Side-chain changes in a minibinder against a STAS/SEC14 domain-containing protein

The target is a STAS/SEC14 domain-containing protein from Flavobacteriaceae.

Target sequence: MKLAMVSTFEFSDDVVGIMIDSNVNKKLLDEIHKIIEEKFDREKPMNLFVEIREGVDIPVNIILKDLLFKLKNAARFKKIAVVTCSGIFQKAMKAKDLLMEAEVEVFTHKDRIVAMNWIAE

Starting binder sequence: LKGLSKEERREFLRKLAKVSADIMEEAAKEGKLTMVSEEEDVVLFRVNGSIEEINARELFEEELGDILDEEGIDEHTNMLMDMLRLFLAQ

The two are predicted to dock like this:
Amino acid sequence: MKLAMVSTFEFSDDVVGIMIDSNVNKKLLDEIHKIIEEKFDREKPMNLFVEIREGVDIPVNIILKDLLFKLKNAARFKKIAVVTCSGIFQKAMKAKDLLMEAEVEVFTHKDRIVAMNWIAE
Amino acid sequence: LKGLSKEERREFLRKLAKVSADIMEEAAKEGKLTMVSEEEDVVLFRVNGSIEEINARELFEEELGDILDEEGIDEHTNMLMDMLRLFLAQ
């Protein structure tokens, strides 16, 4: 499925991948969250891989809204990988303890392949 | 999902407010956030030439309202706004 300036992909049955290569407003974030919610499974949590392309600007209100979505649905995630060079997302790593059982890791674009291997483990 | 005691939820909210404020502080250091004003539960800020709004109470109620009661929403909103006021005083 492809949204304008956002791509989704699945390279394994348990991994939902999202590529963000444009600025995200509330409407686009709501559509991304709807895609993720459609993949929720009562019996098994999902692995989520999100790549934010270099140069993409995501407003702080969108980052906060996305964090709250993940916290609300923390039990639905097994592992979350974020590929970004943003210092703002690195600060978001302090939210790892709030996500309870989910494993969260942030990677730079240099380590994209490491992130893909990690999320598929 | 929601087996936290009232005390555990308060601790969760305090940590969440601190993370949120740290995110906003980092965005300000990177030049991606300039707070224009705040009033009650609403912050206006400038992002890339546009004025955007965060209504903290509406945001938290929309996203966490089915997990937290009204007292929890009020407490978290106040914690976030207090931390943002401290950031602005710099």

All structures and outcomes described here are computed predictions, and none has been checked by experiment.

1. The first change, L64→M, is in the binder's second helix, where the leucine rests against target L68. The variant ranks far higher than the starting design and becomes the reference, against which later steps are compared until it is replaced. Methionine keeps the L68 contact, while binder A27 loses target V60. The contacts do not explain the gain, though a flexible hydrophobic chain may fit here more easily than a branched one.

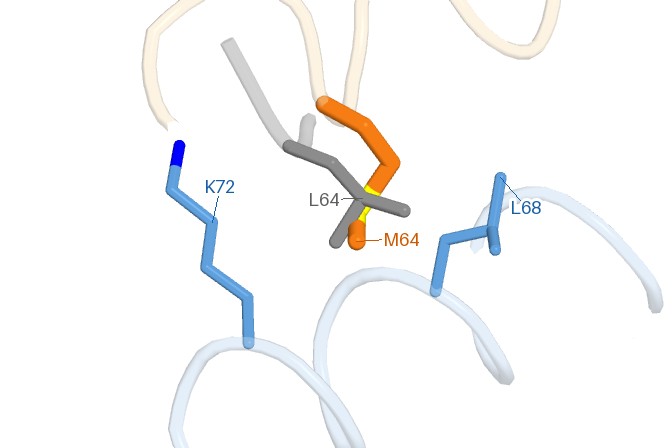
Binder L64→M beside target L68 and K72, with the old side chain gray, the new one orange and target residues blue. Each close-up shows one of several predicted models, with close polar atoms joined by dashes; the text goes by what most predictions agree on, which may be fewer bonds.

2. F60→M replaces an aromatic ring in the same binder helix that also meets target L68. This design ranks far lower and is set aside. It cannot be placed reliably on the target, so its contacts are unknown. In this sequence, methionine may not make up for the bulk of the ring.

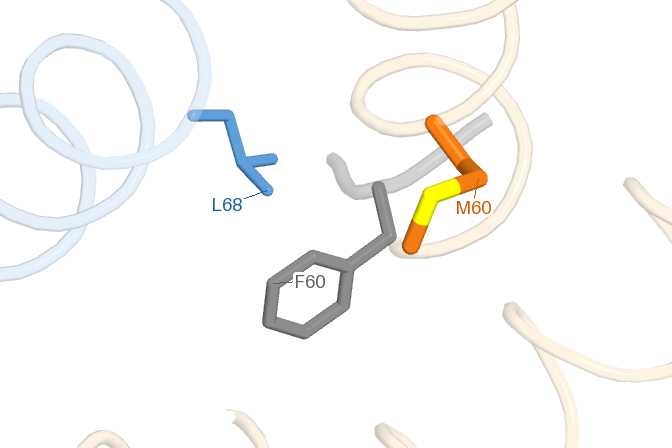
Binder F60→M with target L68.

3. In the binder's first helix, L16→V shortens a side chain that spans target L68, L71 and L98. A far lower rank follows, and leucine stays. Valine reaches only L71, and binder F12 and K15 also slip off target L98. The shorter residue probably cannot bridge this hydrophobic patch, and valine is less suited to a helix.

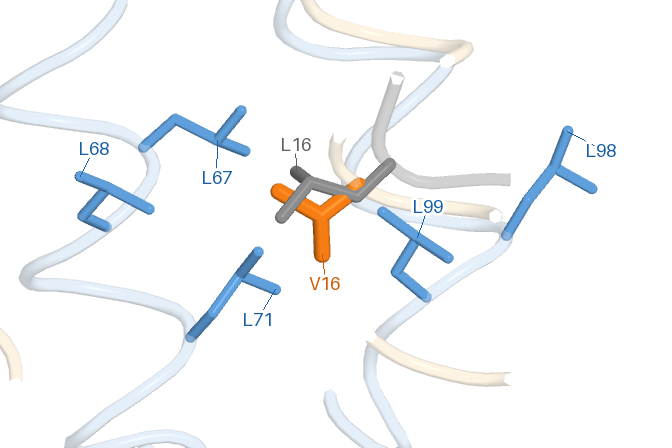
Binder L16→V among target L67, L68, L71, L98 and L99.

4. S20→V alters a first-helix residue that only grazes target L64. The rank is essentially unchanged, and the reference keeps serine. Valine makes the same marginal contact, so its added hydrophobic surface seems to find little use. Binder F12, K15 and L16 all leave target L98, apparently offset by new contacts with target L71, L99 and K91.

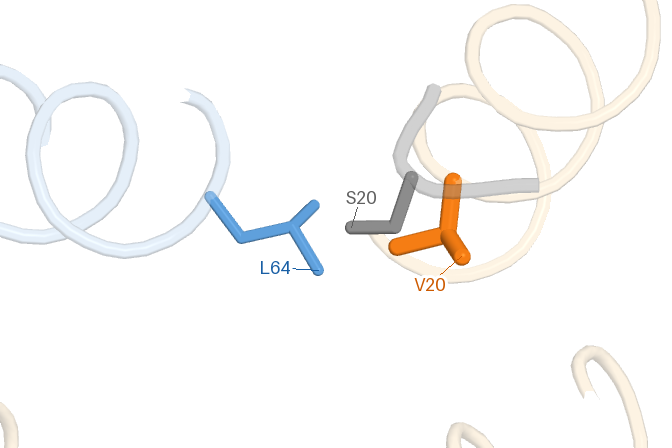
Binder S20→V next to target L64.

5. Further along that helix, E30→I replaces a glutamate lying against target I88. The variant ranks lower and is dropped. Isoleucine still touches I88, but contacts with target L98 and K94 are lost further back along the helix. A hydrophobic neighbor evidently does not guarantee that a hydrophobic residue will help; the acid may suit a region that also holds target K91.

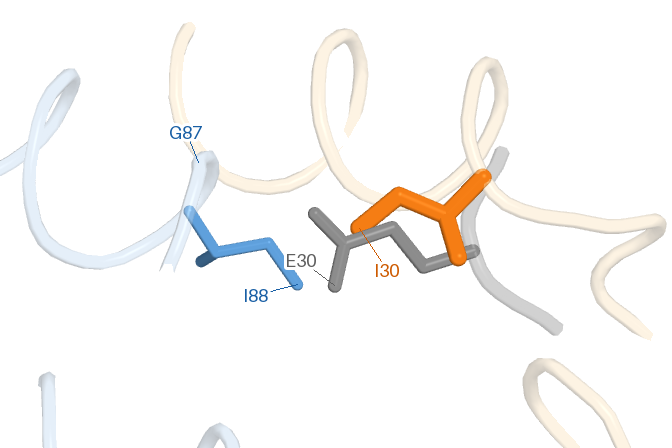
Binder E30→I with target G87 and I88.

6. F60→S puts a small polar residue in place of the binder ring that contacts target L68. It ranks far below the reference, which is retained. No dependable binding arrangement emerges. Serine probably offers too little nonpolar surface to cover the target leucine.

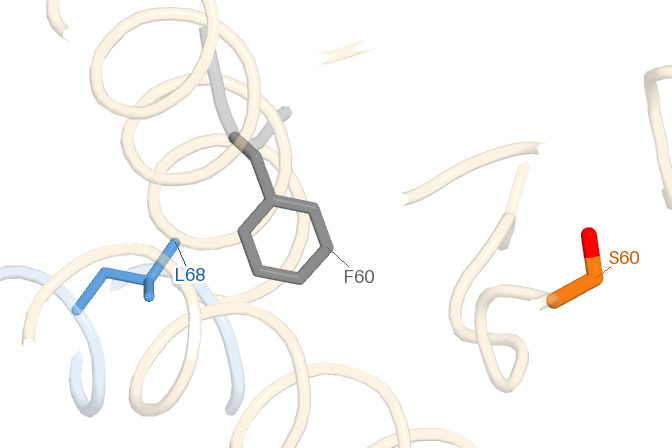
Binder F60→S near target L68, with the variant overlaid on the earlier design's pose.

7. This step combines K15→F and D22→E in the binder's first helix. The lysine lies along target L98, and the aspartate forms a salt bridge with target K94. Together they rank far lower, and neither is kept. The binder's placement becomes uncertain. The ring could crowd the interface or the longer acid could misalign the bridge, but the effects cannot be separated.

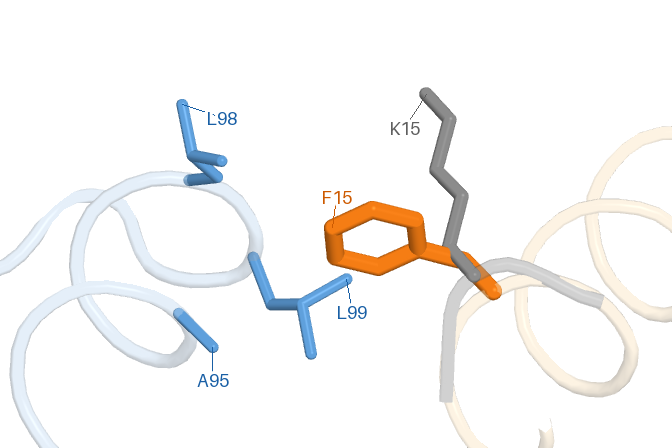
Binder K15→F with target A95, L98 and L99.

8. S20→L and L59→N change both binder helices beside target L64, which S20 brushes and L59 contacts in the reference. The pair ranks far lower and is discarded. With no trustworthy complex to inspect, crowding at position 20 and lost hydrophobic contact at position 59 are both plausible causes.

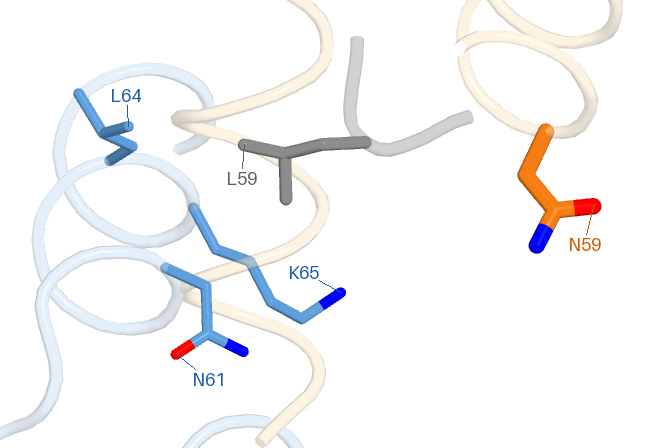
Binder L59→N near target N61, L64 and K65, with the variant overlaid on the earlier design's pose.

9. E62→T and M64→F both fall in the binder's second helix. The glutamate forms salt bridges with target K26 and K65, and the methionine meets target L68. The result ranks far lower, leaving the reference as it is. No well-defined complex is predicted. Threonine removes a complementary charge and phenylalanine adds rigid bulk, and either might be responsible.

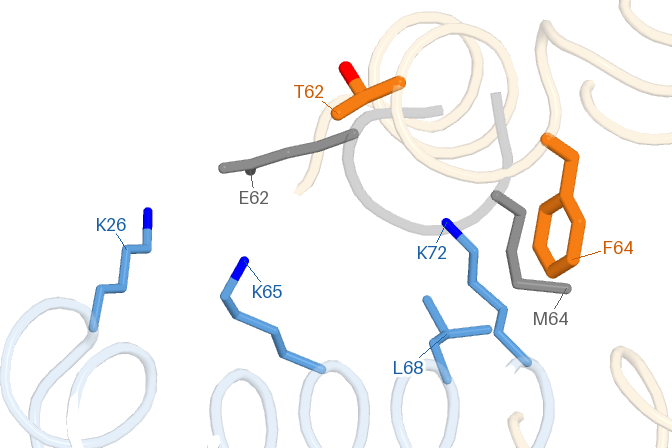
Binder M64→F and E62→T with target K26, K65, L68 and K72.

10. E63→D shortens a second-helix acid by one methylene. Binder E63 lies against target K65 and L68, forms a salt bridge with K65, and hydrogen-bonds to target K72 through the backbone. Aspartate ranks far lower and is not adopted. The binder's position can no longer be predicted with confidence. Since the charge is conserved, glutamate's reach or its greater preference for helices probably matters.

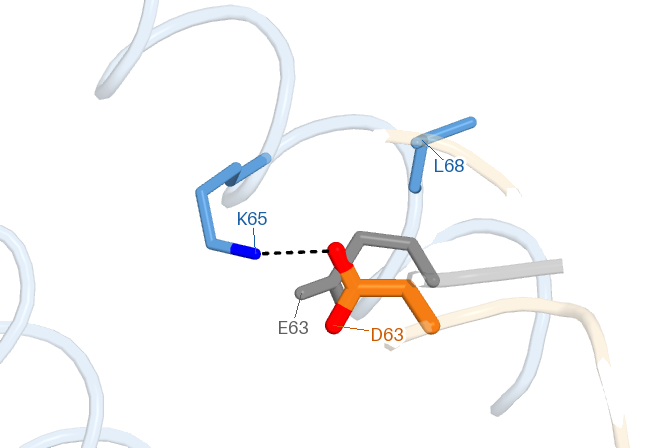
Binder E63→D with target K65 and L68.

11. On the binder's second strand, V47→S replaces a valine that touches P59 in a target loop. This variant ranks higher and takes over as the reference. Serine preserves the proline contact, and binder L59 gains one with target N61. A small polar group may suit this loop, near target D57, although no new hydrogen bond appears.

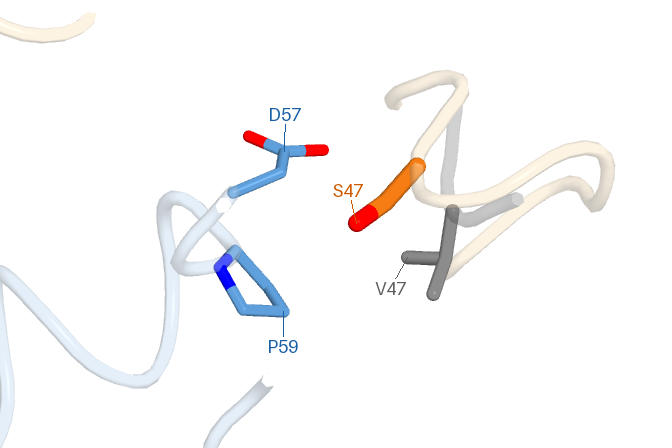
Binder V47→S beside target D57 and P59.

12. E30→K reverses the charge of the binder residue resting on target I88. The rank falls far lower, so glutamate remains. Lysine hardly reaches I88 and the binder shifts: its E26 leaves target G87, its F45 leaves target V60, and its K32 loses a salt bridge with target D57. Repulsion from target K91 is a possible cause, consistent with acidic, neutral and basic residues at position 30 faring progressively worse.

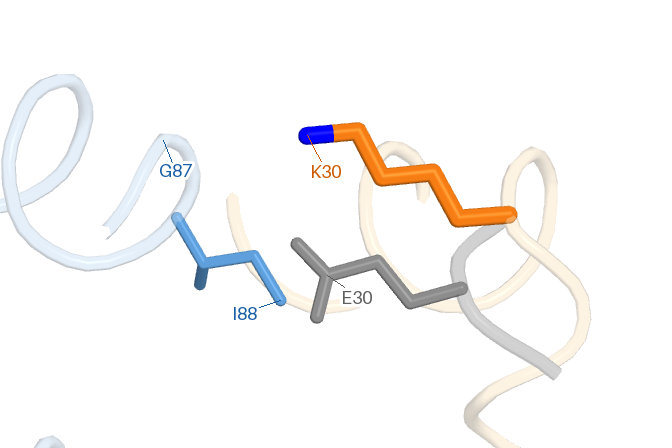
Binder E30→K with target G87 and I88.

13. F60→M and I67→E are made together in the binder's second helix, where F60 contacts target L68 and I67 contacts target K72. The combination ranks higher, and both changes enter the reference. Each new residue keeps its partner. Binder L59 gains target L68 and loses N61, binder E62 loses its bridge to target K26, and binder K18 approaches the like-charged target K94. Glutamate may complement K72, though no salt bridge is seen between them. F60→M ranks far lower in step 2, so its effect appears to depend on context, which now includes both S47 and E67; neither change can be credited alone.

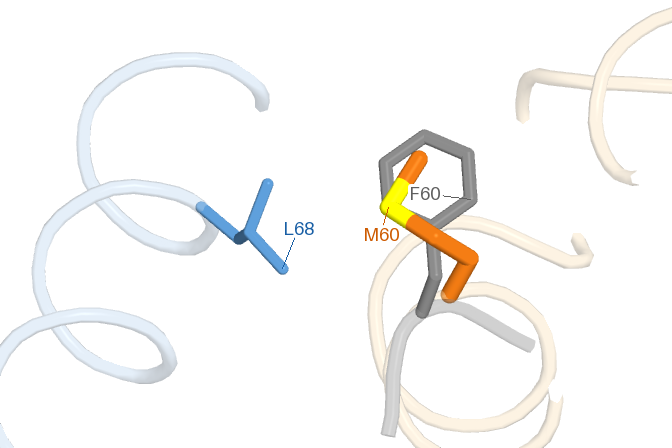
Binder F60→M against target L68.

14. S20→T adds a methyl group to the first-helix serine that skims target L64. The design ranks far lower and is not carried forward. Threonine's contact remains marginal, while binder F12 and L16 lose target L98. Similarly sized valine also gives up these contacts in step 4, on an earlier reference, without losing rank, so neither size nor the contacts explain this result well.

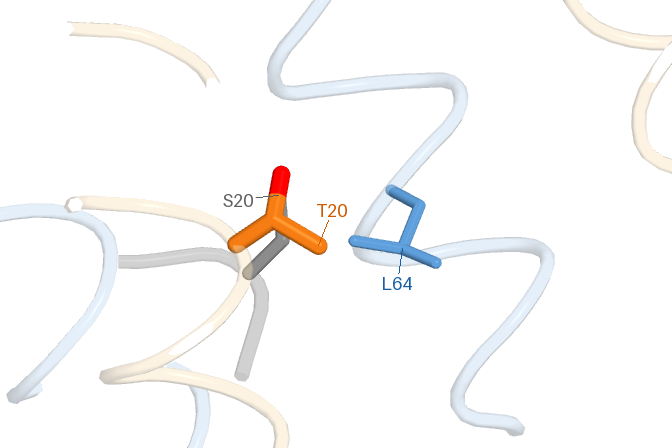
Binder S20→T next to target L64.

15. L33→D changes a binder loop residue with no steady target contact, while L59→M changes a second-helix residue touching target L64, K65 and L68. The pair ranks far below the reference, and both leucines stay. Aspartate forms a salt bridge with target K91, and methionine adds target N61 to the earlier partners, but the binder sits in a different pose. The extra contacts may come at the expense of overall fit, and it is unclear which change drives the move.

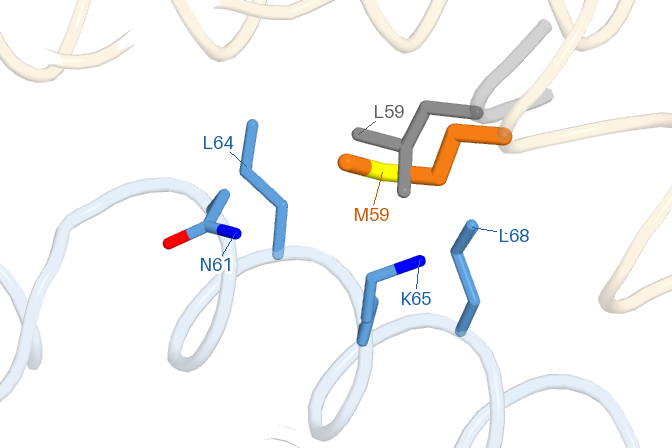
Binder L59→M among target N61, L64, K65 and L68.

16. V19→I and E26→A both lie in the binder's first helix. The valine meets target K94 and A95, and the glutamate spans target G87, I88 and K91. This variant also ranks far lower and is dropped. Isoleucine exchanges K94 for target L99, alanine retains only I88, and binder F12, K15 and L16 all leave target L98. Added bulk at one site and lost reach at the other may both unsettle the helix.

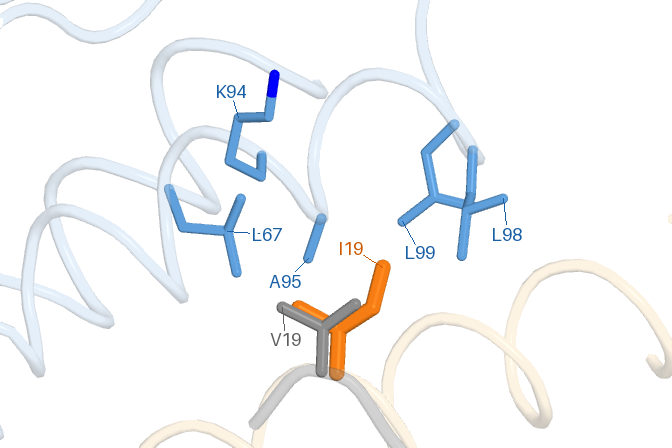
Binder V19→I with target L67, K94, A95, L98 and L99.

17. E67→K reverses the charge of the second-helix residue lying against target K72. Lysine ranks far lower, and the reference keeps glutamate. The K72 contact persists but now joins like charges, and binder F12 and L16 lose target L98. Repulsion is the likely cost, which supports a preference for negative charge here.

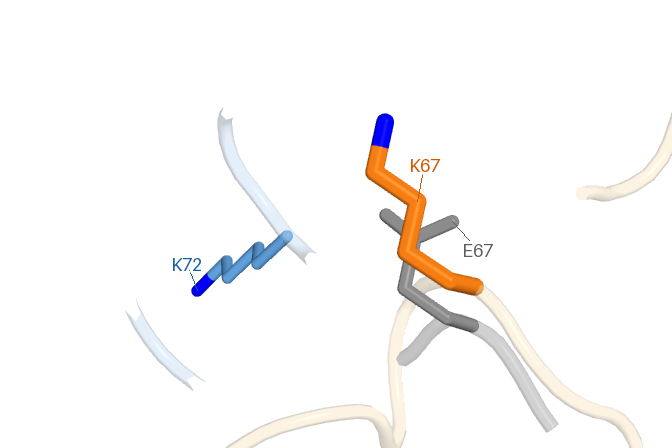
Binder E67→K beside target K72.

The best design overall is the reference from step 13, carrying V47→S, F60→M, L64→M and I67→E. It ranks far higher than the start, and its interface is predicted with confidence.

Final binder sequence: LKGLSKEERREFLRKLAKVSADIMEEAAKEGKLTMVSEEEDVVLFRSNGSIEEINARELMEEEMGDELDEEGIDEHTNMLMDMLRLFLAQ

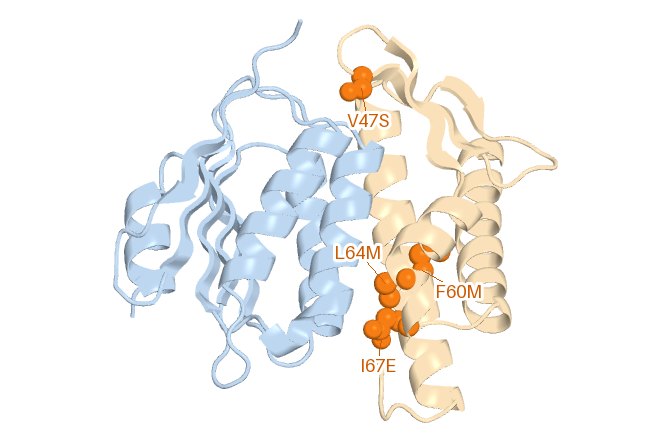
The final complex, with the target pale blue, the binder pale orange and the side chains that differ from the start as orange spheres.

Against this target, the predictions favor a hydrophobic center of closely matched side chains. Target L64, L68, L71 and L98 are covered by binder F12, L16, I23, L59, M60 and M64. Position 16 favors leucine's reach over valine, and position 64 favors methionine over leucine. Position 60 appears to need a large nonpolar residue, with methionine favored only in the later sequence containing S47 and E67.

Around this center, the predictions favor acids facing the target's lysines: binder D22 at K94, E26 near K91, E62 and E63 at K65, and D66 and E67 at K72. The evidence is most direct for glutamate at positions 63 and 67, and at position 30 beside target I88. Small serine is favored over valine at binder position 47, next to target P59, and nothing tried improves on serine at position 20.

The predictions argue against positive charge at binder positions 30 and 67, shorter side chains at 16 and 63, and a small polar residue at 60. They also caution against judging a change by its added contacts, since a new salt bridge can accompany a lower rank when the binder's pose changes.